# A nanobody against FtsK, one variant at a time

A tyrosine on a helix of the target formed a hydrogen bond with the backbone of the starting nanobody's CDR3 loop. The target was the DNA translocase FtsK from Marinobacter nauticus, and the sequence used may be a single domain of it. All complexes described here were modelled, and effects on binding were computed from those models rather than measured.

Target sequence: MASGPDTSAGMPGHGEGEGADPLYFEAVQLVTESRRASISRIQRVFKIGYTRASHLMDELEVNGVVSPADHNGVREVLAPKRAEVTA

Starting nanobody (VHH): DVQLQESGGGSVQAGGSLTLSCTASGLSFNFNRGGWYRQAPGKERELIATINWRGTAKYKDSVQGRFIITRDNTGDNTKSTVTLQMNRLKPEDTAVYYCNTVDVYTREETWGQGTRVTVSS

Folding the sequences together gives this model.
């Protein structure tokens, strides 16, 4: 179930088939610039399916870029834009 | 370059405890995820615990409730220490334990060389 629900979310170096998604950098930039963290937005912007977008979101959560979803399914963006921390 | 120094491995009787430490140095910022992996003989390396830059931990089910990952970031942001407290150890926890760090923006990884943990029955 390499692309299914993520029992091993955020596991670089890995388990099967779900290593570094090349869209990760763009996903971080998208969410930290827009301050919006939703699976549907990731799907629309990158034109990808739910499973891939959900895995990206899980990795963002594991890395502390976004919060877990709250009781309404809403997530906060926790990390600042990269530009604000590399200056 | 980031460099990782692992310590704390060794041998212990089943039921005992060990504490592993991983100190990352050479970083110029603190936005990284710490992680501990282990590899038992003849098995694939597996992720067992992570802790993000905000201090939020996640655990693999097999260690949940027995292992505790914590981190201590210094105020000067040149060093970060991630600690794994391993309690109620079992023979099946015998493995080489590796720490890593992952940059949260780029996902660049740095790995330690590993530290051996042996749990005797």
């Amino acid at each position: 179930m390499a692309s299914g629900p993520d029992t091993s979310a955020g596991m670089p170096g890995h388990g099967e088939g779900e290593g570094a998604d090349p869209l990760y950098f763009e996903a971080v930039q998208l969410v930290t610039e827009s301050r919006r963290a939703s699976i549907s937005r990731i799907q629309r912007v990158f034109k990808i399916g739910y499973t891939r977008a959900s895995h990206l979101m899980d990795e963002l959560e594991v890395n502390g870029v976004v919060s877990p979803a709250d009781h309404n399914g809403v997530r906060e963006v926790l990390a600042p834009k990269r530009a604000e921390v590399t200056a | 370059d980031v460099q990782l120094q692992e310590s704390g491995g060794g041998s212990v009787q089943a039921g005992g405890s060990l504490t592993l430490s991983c100190t990352a140095s050479g970083l110029s910022f603190n936005f990284n995820r710490g992680g501990w992996y282990r590899q038992a003989p003849g098995k694939e390396r597996e992720l067992i615990a992570t802790i993000n830059w905000r201090g939020t931990a996640k655990y693999k089910d097999s260690v949940q409730g027995r292992f505790i990952i914590t981190r201590d970031n210094t105020g000067d942001n040149t060093k970060s220490t991630v600690t794994l407290q391993m309690n109620r150890l079992k023979p099946e926890d015998t493995a080489v334990y590796y720490c890593n760090t992952v940059d949260v923006y780029t996902r660049e990884e740095t790995w330690g060389q590993g530290t051996r943990v042996t749990v005797s029955s």

Residues are numbered sequentially along each chain, without an antibody numbering scheme. Besides that tyrosine, Y24, the site included the target's helical E59 to N63, the adjoining G64 and V65, a stretch from L78 to V85, and loop residues M11 and P12. Each variant was made from the template, meaning the best nanobody so far.

## 1. K58->L

The binder's K58, in CDR2, formed a salt bridge with target E61 and lay against V62. With leucine there, the nanobody was predicted to bind more tightly, and this variant became the template.

L58 gave up the salt bridge but still touched V62. Binder L47 gained contact with target P12, and binder N52 formed a hydrogen bond to the V62 backbone. A better local fit may have outweighed the charge pair, as exposed salt bridges often contribute little.

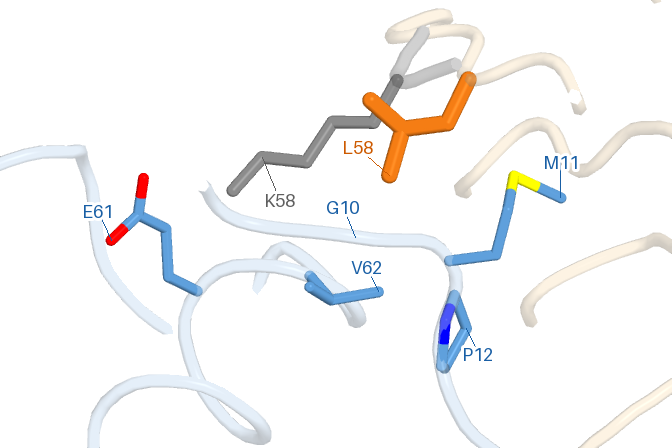
K58->L beside target M11, E61 and V62, with the old side chain gray, the new one orange and target residues blue. Dashes in these pictures mark polar contacts in a single prediction; only those that persist from model to model count as bonds in the text.

## 2. Y105->N

In CDR3, Y105 nestled among target V28, P80, R82 and V85 and hydrogen-bonded to the P80 backbone. Predicted binding was greatly reduced by the mutation, and the template was retained.

The variant could not be placed reliably on the target. Asparagine can form hydrogen bonds, but it was probably too short and polar to replace a ring that spanned this patch.

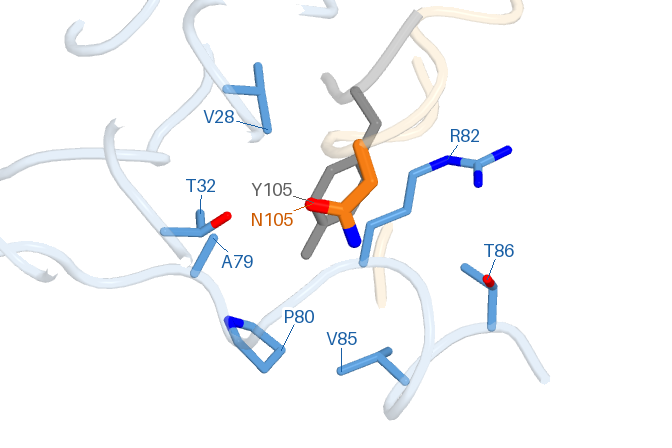
Y105->N among target V28, P80, R82 and V85.

## 3. F31->N/N52->L/L58->I/R107->F

Binder F31 rested on target P80 and V85, while N52 hydrogen-bonded to the target's V62 backbone and touched N63 and G64. Binder L58 met target V62, and R107 lay along target A20 and Y24. The variant was predicted to bind far more weakly and was dropped.

No dependable binding geometry emerged. Losing the ring at 31 or the hydrogen bond at 52 could have mattered, but this variant could not separate the mutations.

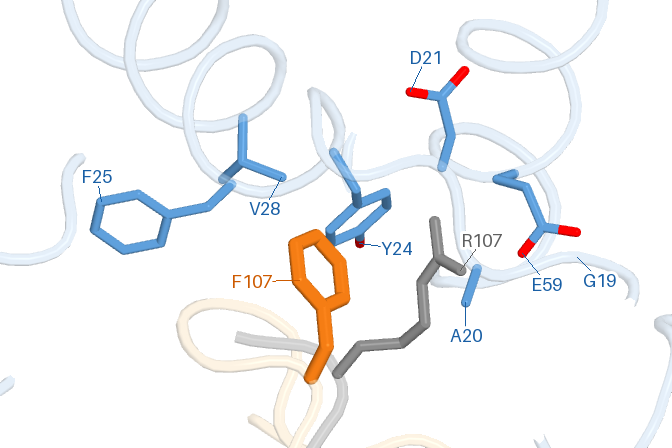
R107->F near target A20, Y24 and E59, with the variant superimposed on the template's pose.

## 4. F31->W/R54->K/L58->Q/Y105->R

The binder's F31 and Y105 shared target P80 and V85, with Y105 also reaching V28 and R82. Binder R54 touched target L78, and L58 touched target V62. Together these mutations sharply reduced predicted binding, and none was kept.

The modelled complex was too uncertain for its contacts to be read. Removing Y105 was a plausible cause, given variant 2, although the other mutations may have contributed.

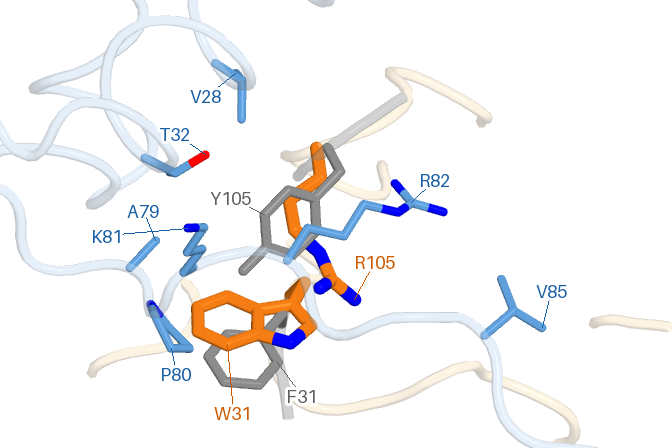
Y105->R and F31->W with target V28, P80, R82 and V85.

## 5. W53->Y

W53 in CDR2 covered target G64, L78 and A79 and hydrogen-bonded to the backbone of N63 and G64. The tyrosine variant was predicted to bind more weakly, so tryptophan stayed.

Y53 held on to G64 alone, including the hydrogen bond, and binder T106 lost contact with target F25. The larger indole ring apparently bridged two target loops in a way that tyrosine could not.

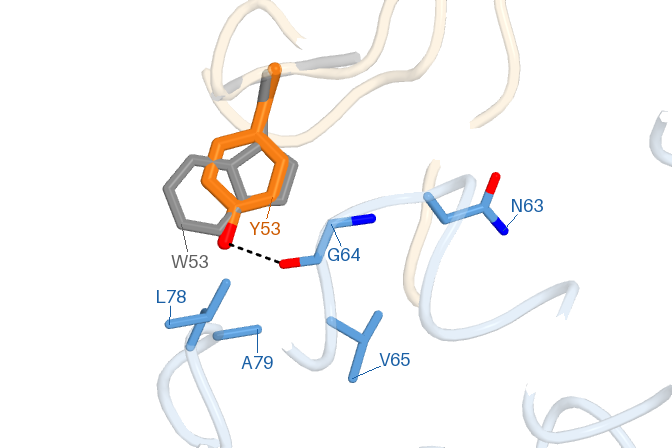
W53->Y next to target N63, G64, L78 and A79.

## 6. R33->Q

R33 in CDR1 touched target P12 and made a hydrogen bond to N63. Glutamine reduced predicted binding and was not carried forward.

Q33 only grazed target G13, H14, V62 and N63. Some contacts appeared elsewhere, but binder V104 lost its packing against target N63 and V65. Arginine's reach probably helped it engage N63, and its charge may have suited this acidic part of the target.

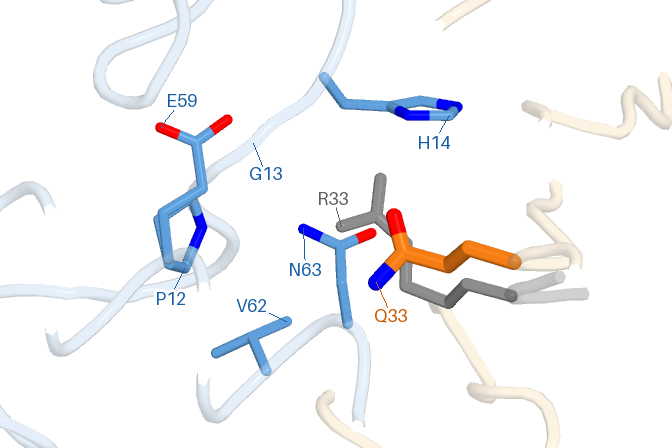
R33->Q with target P12, E59, V62 and N63.

## 7. V104->I

The backbone of V104 in CDR3 hydrogen-bonded to target Y24, and the residue sat against N63 and V65. Predicted binding improved with isoleucine, which joined L58 in the template.

I104 had the same partners and the same hydrogen bond, so the contacts alone did not explain the gain. Its extra carbon may have filled the space more completely while preserving valine's branched shape.

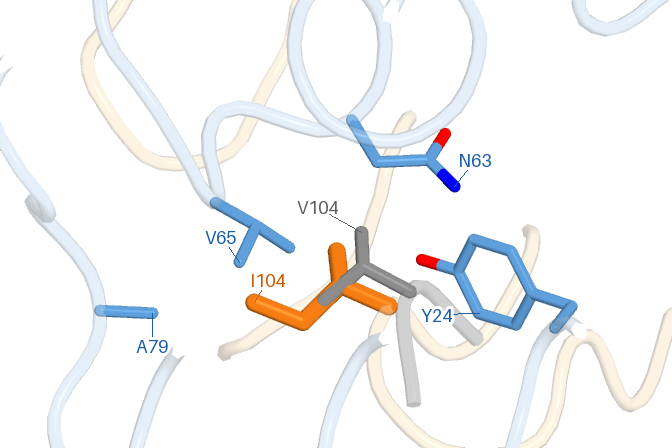
V104->I among target Y24, N63, V65 and A79.

## 8. L58->A

In this template, binder L58 lay against target M11 and V62. Shortened to alanine, it gave a variant predicted to bind more weakly, and leucine was retained.

A58 still touched M11 but no longer reached V62. Binder N52 also lost its hydrogen bond to the V62 backbone and its contacts with target N63 and G64. A methyl group was probably too small to support this side of CDR2.

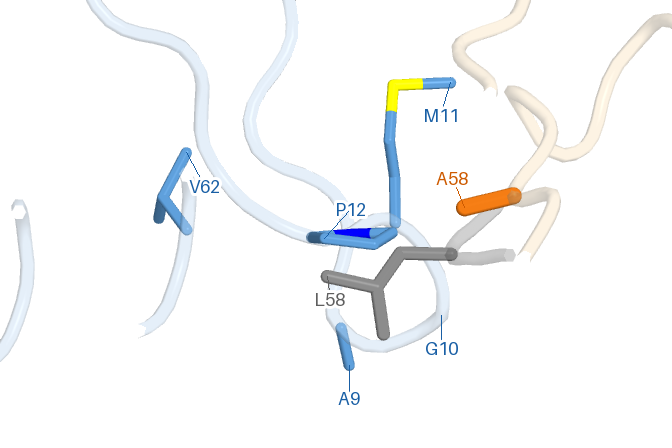
L58->A beside target M11, P12 and V62.

## 9. E109->A

E109 in CDR3 had no consistent partner on the target. Predicted binding was essentially unchanged by alanine, and the template kept its glutamate.

A109 brushed target E16, the nanobody shifted, and binder N52 lost contact with target G64. The glutamate side chain seemed to contribute little to the interface.

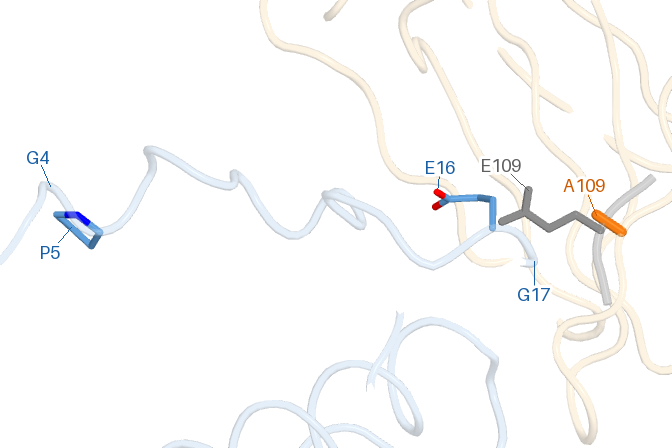
E109->A with target G4, P5, E16 and G17.

## 10. S28->I/T50->I/R107->E/E108->A

Binder S28 in CDR1 and E108 in CDR3 made no lasting target contact, and T50 in CDR2 only skimmed target M11. Binder R107 lay along target A20 and Y24, hydrogen-bonded to the D21 backbone and formed a salt bridge with E59. The combination was predicted to bind more tightly, and all four mutations entered the template.

I50 now rested on target P12, while I28 and A108 had no regular partners. E107 touched target Y24 and E59 and hydrogen-bonded to N63, despite bringing its negative charge close to that of E59. Binder N52 lost its links to target V62 and N63. The new packing and hydrogen bond may have outweighed these costs, but no single mutation could be credited.

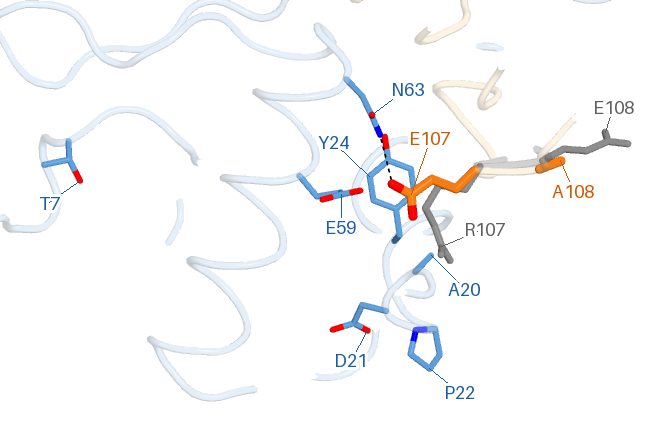
R107->E and E108->A near target A20, D21, Y24, E59 and N63.

## 11. Y105->E

Binder Y105 now contacted target V28, P80, K81, R82 and V85, still hydrogen-bonding to the P80 backbone. The glutamate variant was predicted to bind much more weakly and was discarded.

As with asparagine, the prediction settled on no reliable arrangement. Target K81 and R82 might seem inviting to an acid, but both results suggested that this patch favored a broad ring over a smaller polar group.

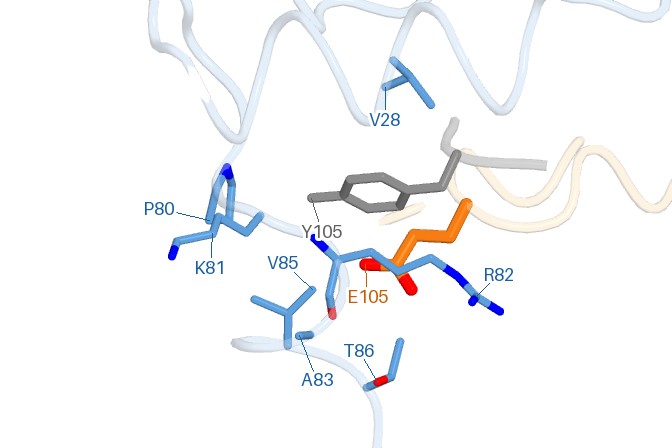
Y105->E among target V28, P80, K81, R82 and V85, with the variant overlaid on the template's pose.

## 12. T106->W

T106 in CDR3 leaned on target F25. Tryptophan brought a large reduction in predicted binding, leaving the template as it was.

W106 still touched F25, but the nanobody moved. Although some contacts formed elsewhere, binder I104 lost its backbone hydrogen bond to target Y24, W53 lost target A79, and F29 lost target T86. The bulky ring probably could not fit without displacing its neighbors.

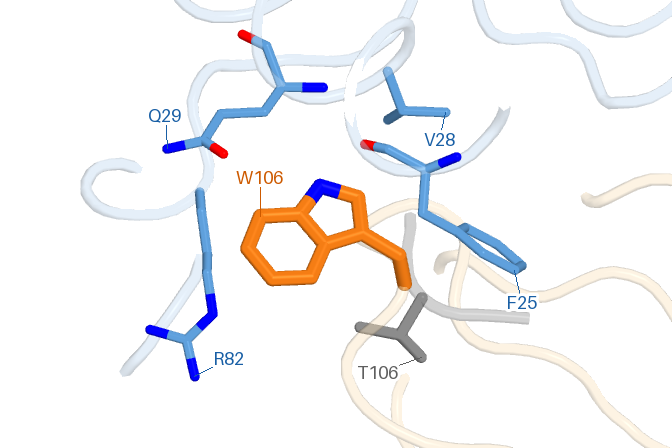
T106->W beside target F25, V28, Q29 and R82.

## 13. I104->H

Binder I104 fitted against target N63 and V65, with its backbone hydrogen-bonded to Y24. With histidine, predicted binding was greatly reduced, so isoleucine remained.

In a shifted complex, H104 retained only the V65 contact. Binder T106 came away from target F25, and E107 from target Y24, while CDR2 regained some contacts. A flat, polar ring seemed poorly suited to a space that had accepted both valine and isoleucine.

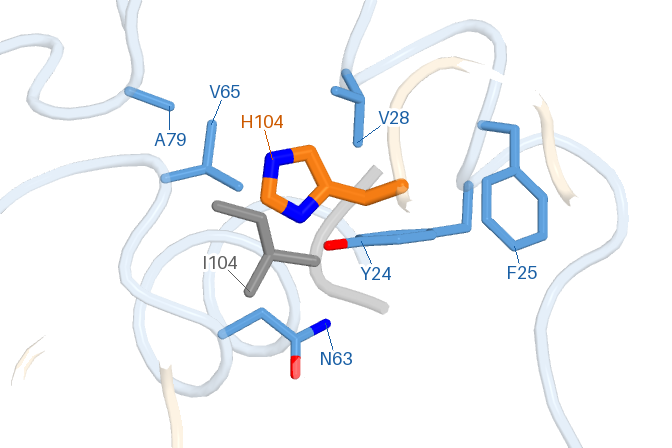
I104->H with target Y24, F25, N63 and V65.

## 14. F31->N

F31 in CDR1 lay across target P80 and V85. This variant was predicted to bind far more weakly and was set aside.

N31 found no stable partner. Binder F29 also lost target V85 and T86, and Y105 lost its packing against target P80. The phenylalanine probably supported a whole cluster of aromatic contacts. This mutation might therefore have been enough to account for variant 3, although the template differed.

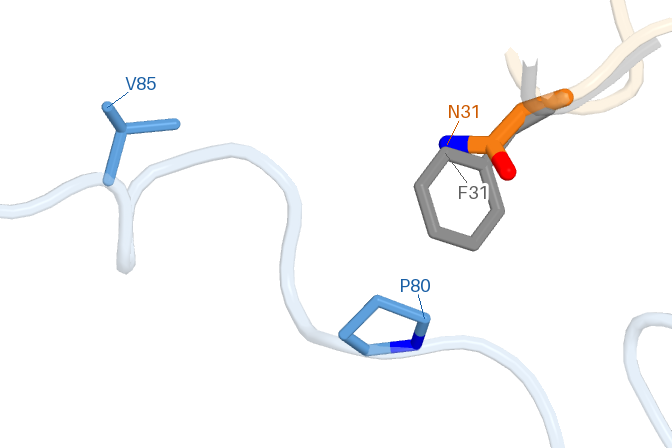
F31->N next to target P80 and V85.

## 15. R54->L

R54 in CDR2 rested against target L78. Leucine left predicted binding about the same, and the template kept arginine.

L54 touched L78 as well. The contact probably relied on nonpolar carbon atoms, which both side chains supply, with little need for a positive charge.

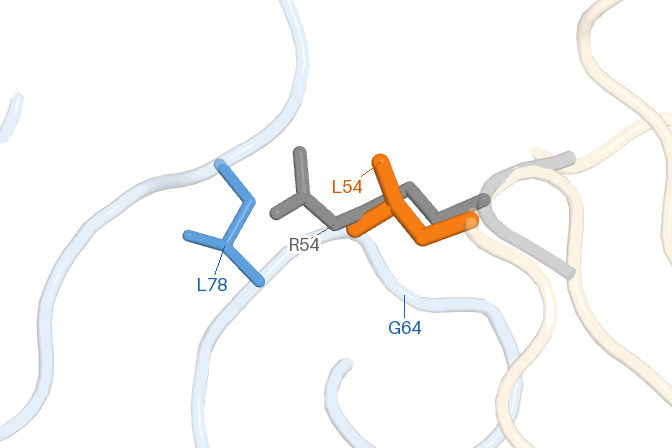
R54->L beside target G64 and L78.

## 16. L58->P

By this stage, binder L58 made only glancing contact with target A9, G10, M11 and V62. Predicted binding was reduced with proline, which was not adopted.

P58 settled against M11, while binder F29 lost target T86. As with alanine, touching M11 did not make up for losing leucine. The contacts offered little explanation, but proline restricts the backbone and lacks an amide hydrogen, so it may have distorted CDR2.

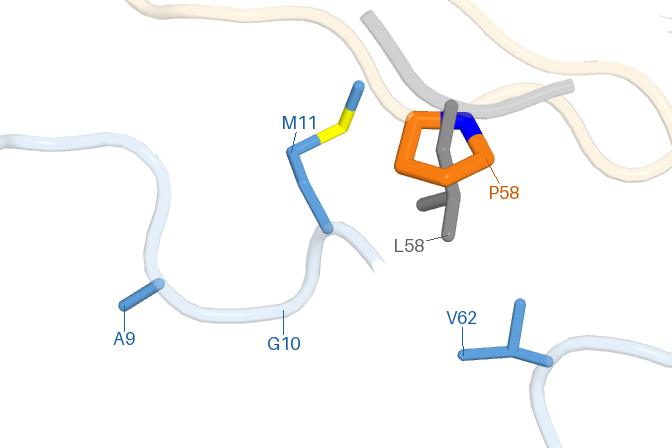
L58->P with target A9, G10, M11 and V62.

## 17. Y59->E

Y59 in CDR2 only brushed target M11. The nanobody was predicted to bind more weakly with glutamate there, and tyrosine stayed.

The new glutamate grazed M11 in much the same way, and binder F29 lost target T86. These small changes did not clearly explain the result. The tyrosine may have supported the nanobody's own structure, or added negative charge may have been unfavorable near an acidic target.

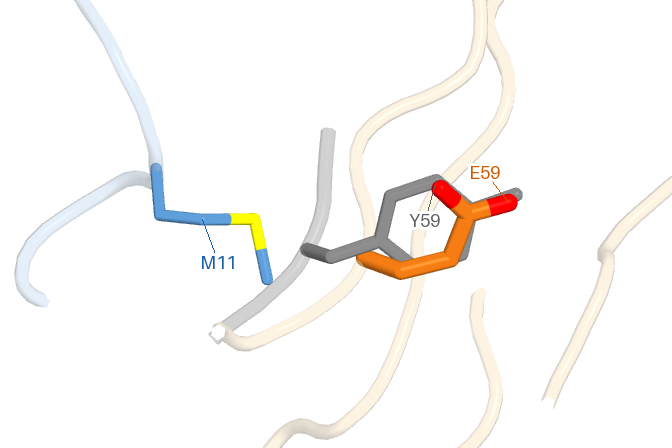
Binder mutation Y59->E near target M11.

## The final design and what the target wants

The best design was variant 10, which carried S28->I/T50->I/K58->L/V104->I/R107->E/E108->A relative to the start. It was predicted to bind far more tightly than the starting nanobody, and its interface was modelled with confidence.

Final nanobody: DVQLQESGGGSVQAGGSLTLSCTASGLIFNFNRGGWYRQAPGKERELIAIINWRGTALYKDSVQGRFIITRDNTGDNTKSTVTLQMNRLKPEDTAVYYCNTVDIYTEAETWGQGTRVTVSS

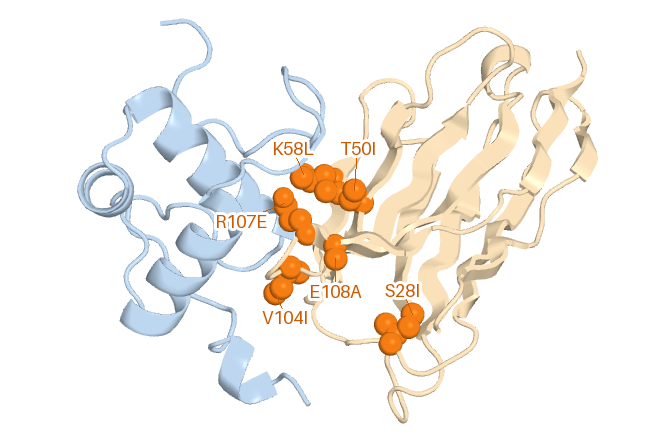
The whole final complex, with the target pale blue, the binder pale orange and side chains that differ from the start as orange spheres.

The predictions strongly favored aromatic cover for target P80 and V85, supplied by binder F31 and Y105, with F29 alongside on V85 and T86. At binder position 104 they favored a branched aliphatic residue, isoleucine over valine, against target N63 and V65, with its backbone bonded to Y24. They preferred the binder's W53 to tyrosine for spanning target G64, L78 and A79. They also preferred its R33 to glutamine, and in the final model that arginine reached both target N63 and E59.

Toward the edges of the binder, leucine did best among the residues tried at 58, and tyrosine did better than glutamate at 59. Leucine at 54 and alanine at 109 were tolerated. Binder I50 on target P12 and E107 beside target N63 were favored only as part of a group.

The predictions argued against small polar replacements for the binder's rings at 31 and 105, histidine at 104, tryptophan's bulk at 106, and alanine or proline at 58. Predicted binding improved even as the starting salt bridges from 58 and 107 were lost, which suggested that this target rewarded closely fitting nonpolar side chains and well-placed hydrogen bonds more than those charge pairs.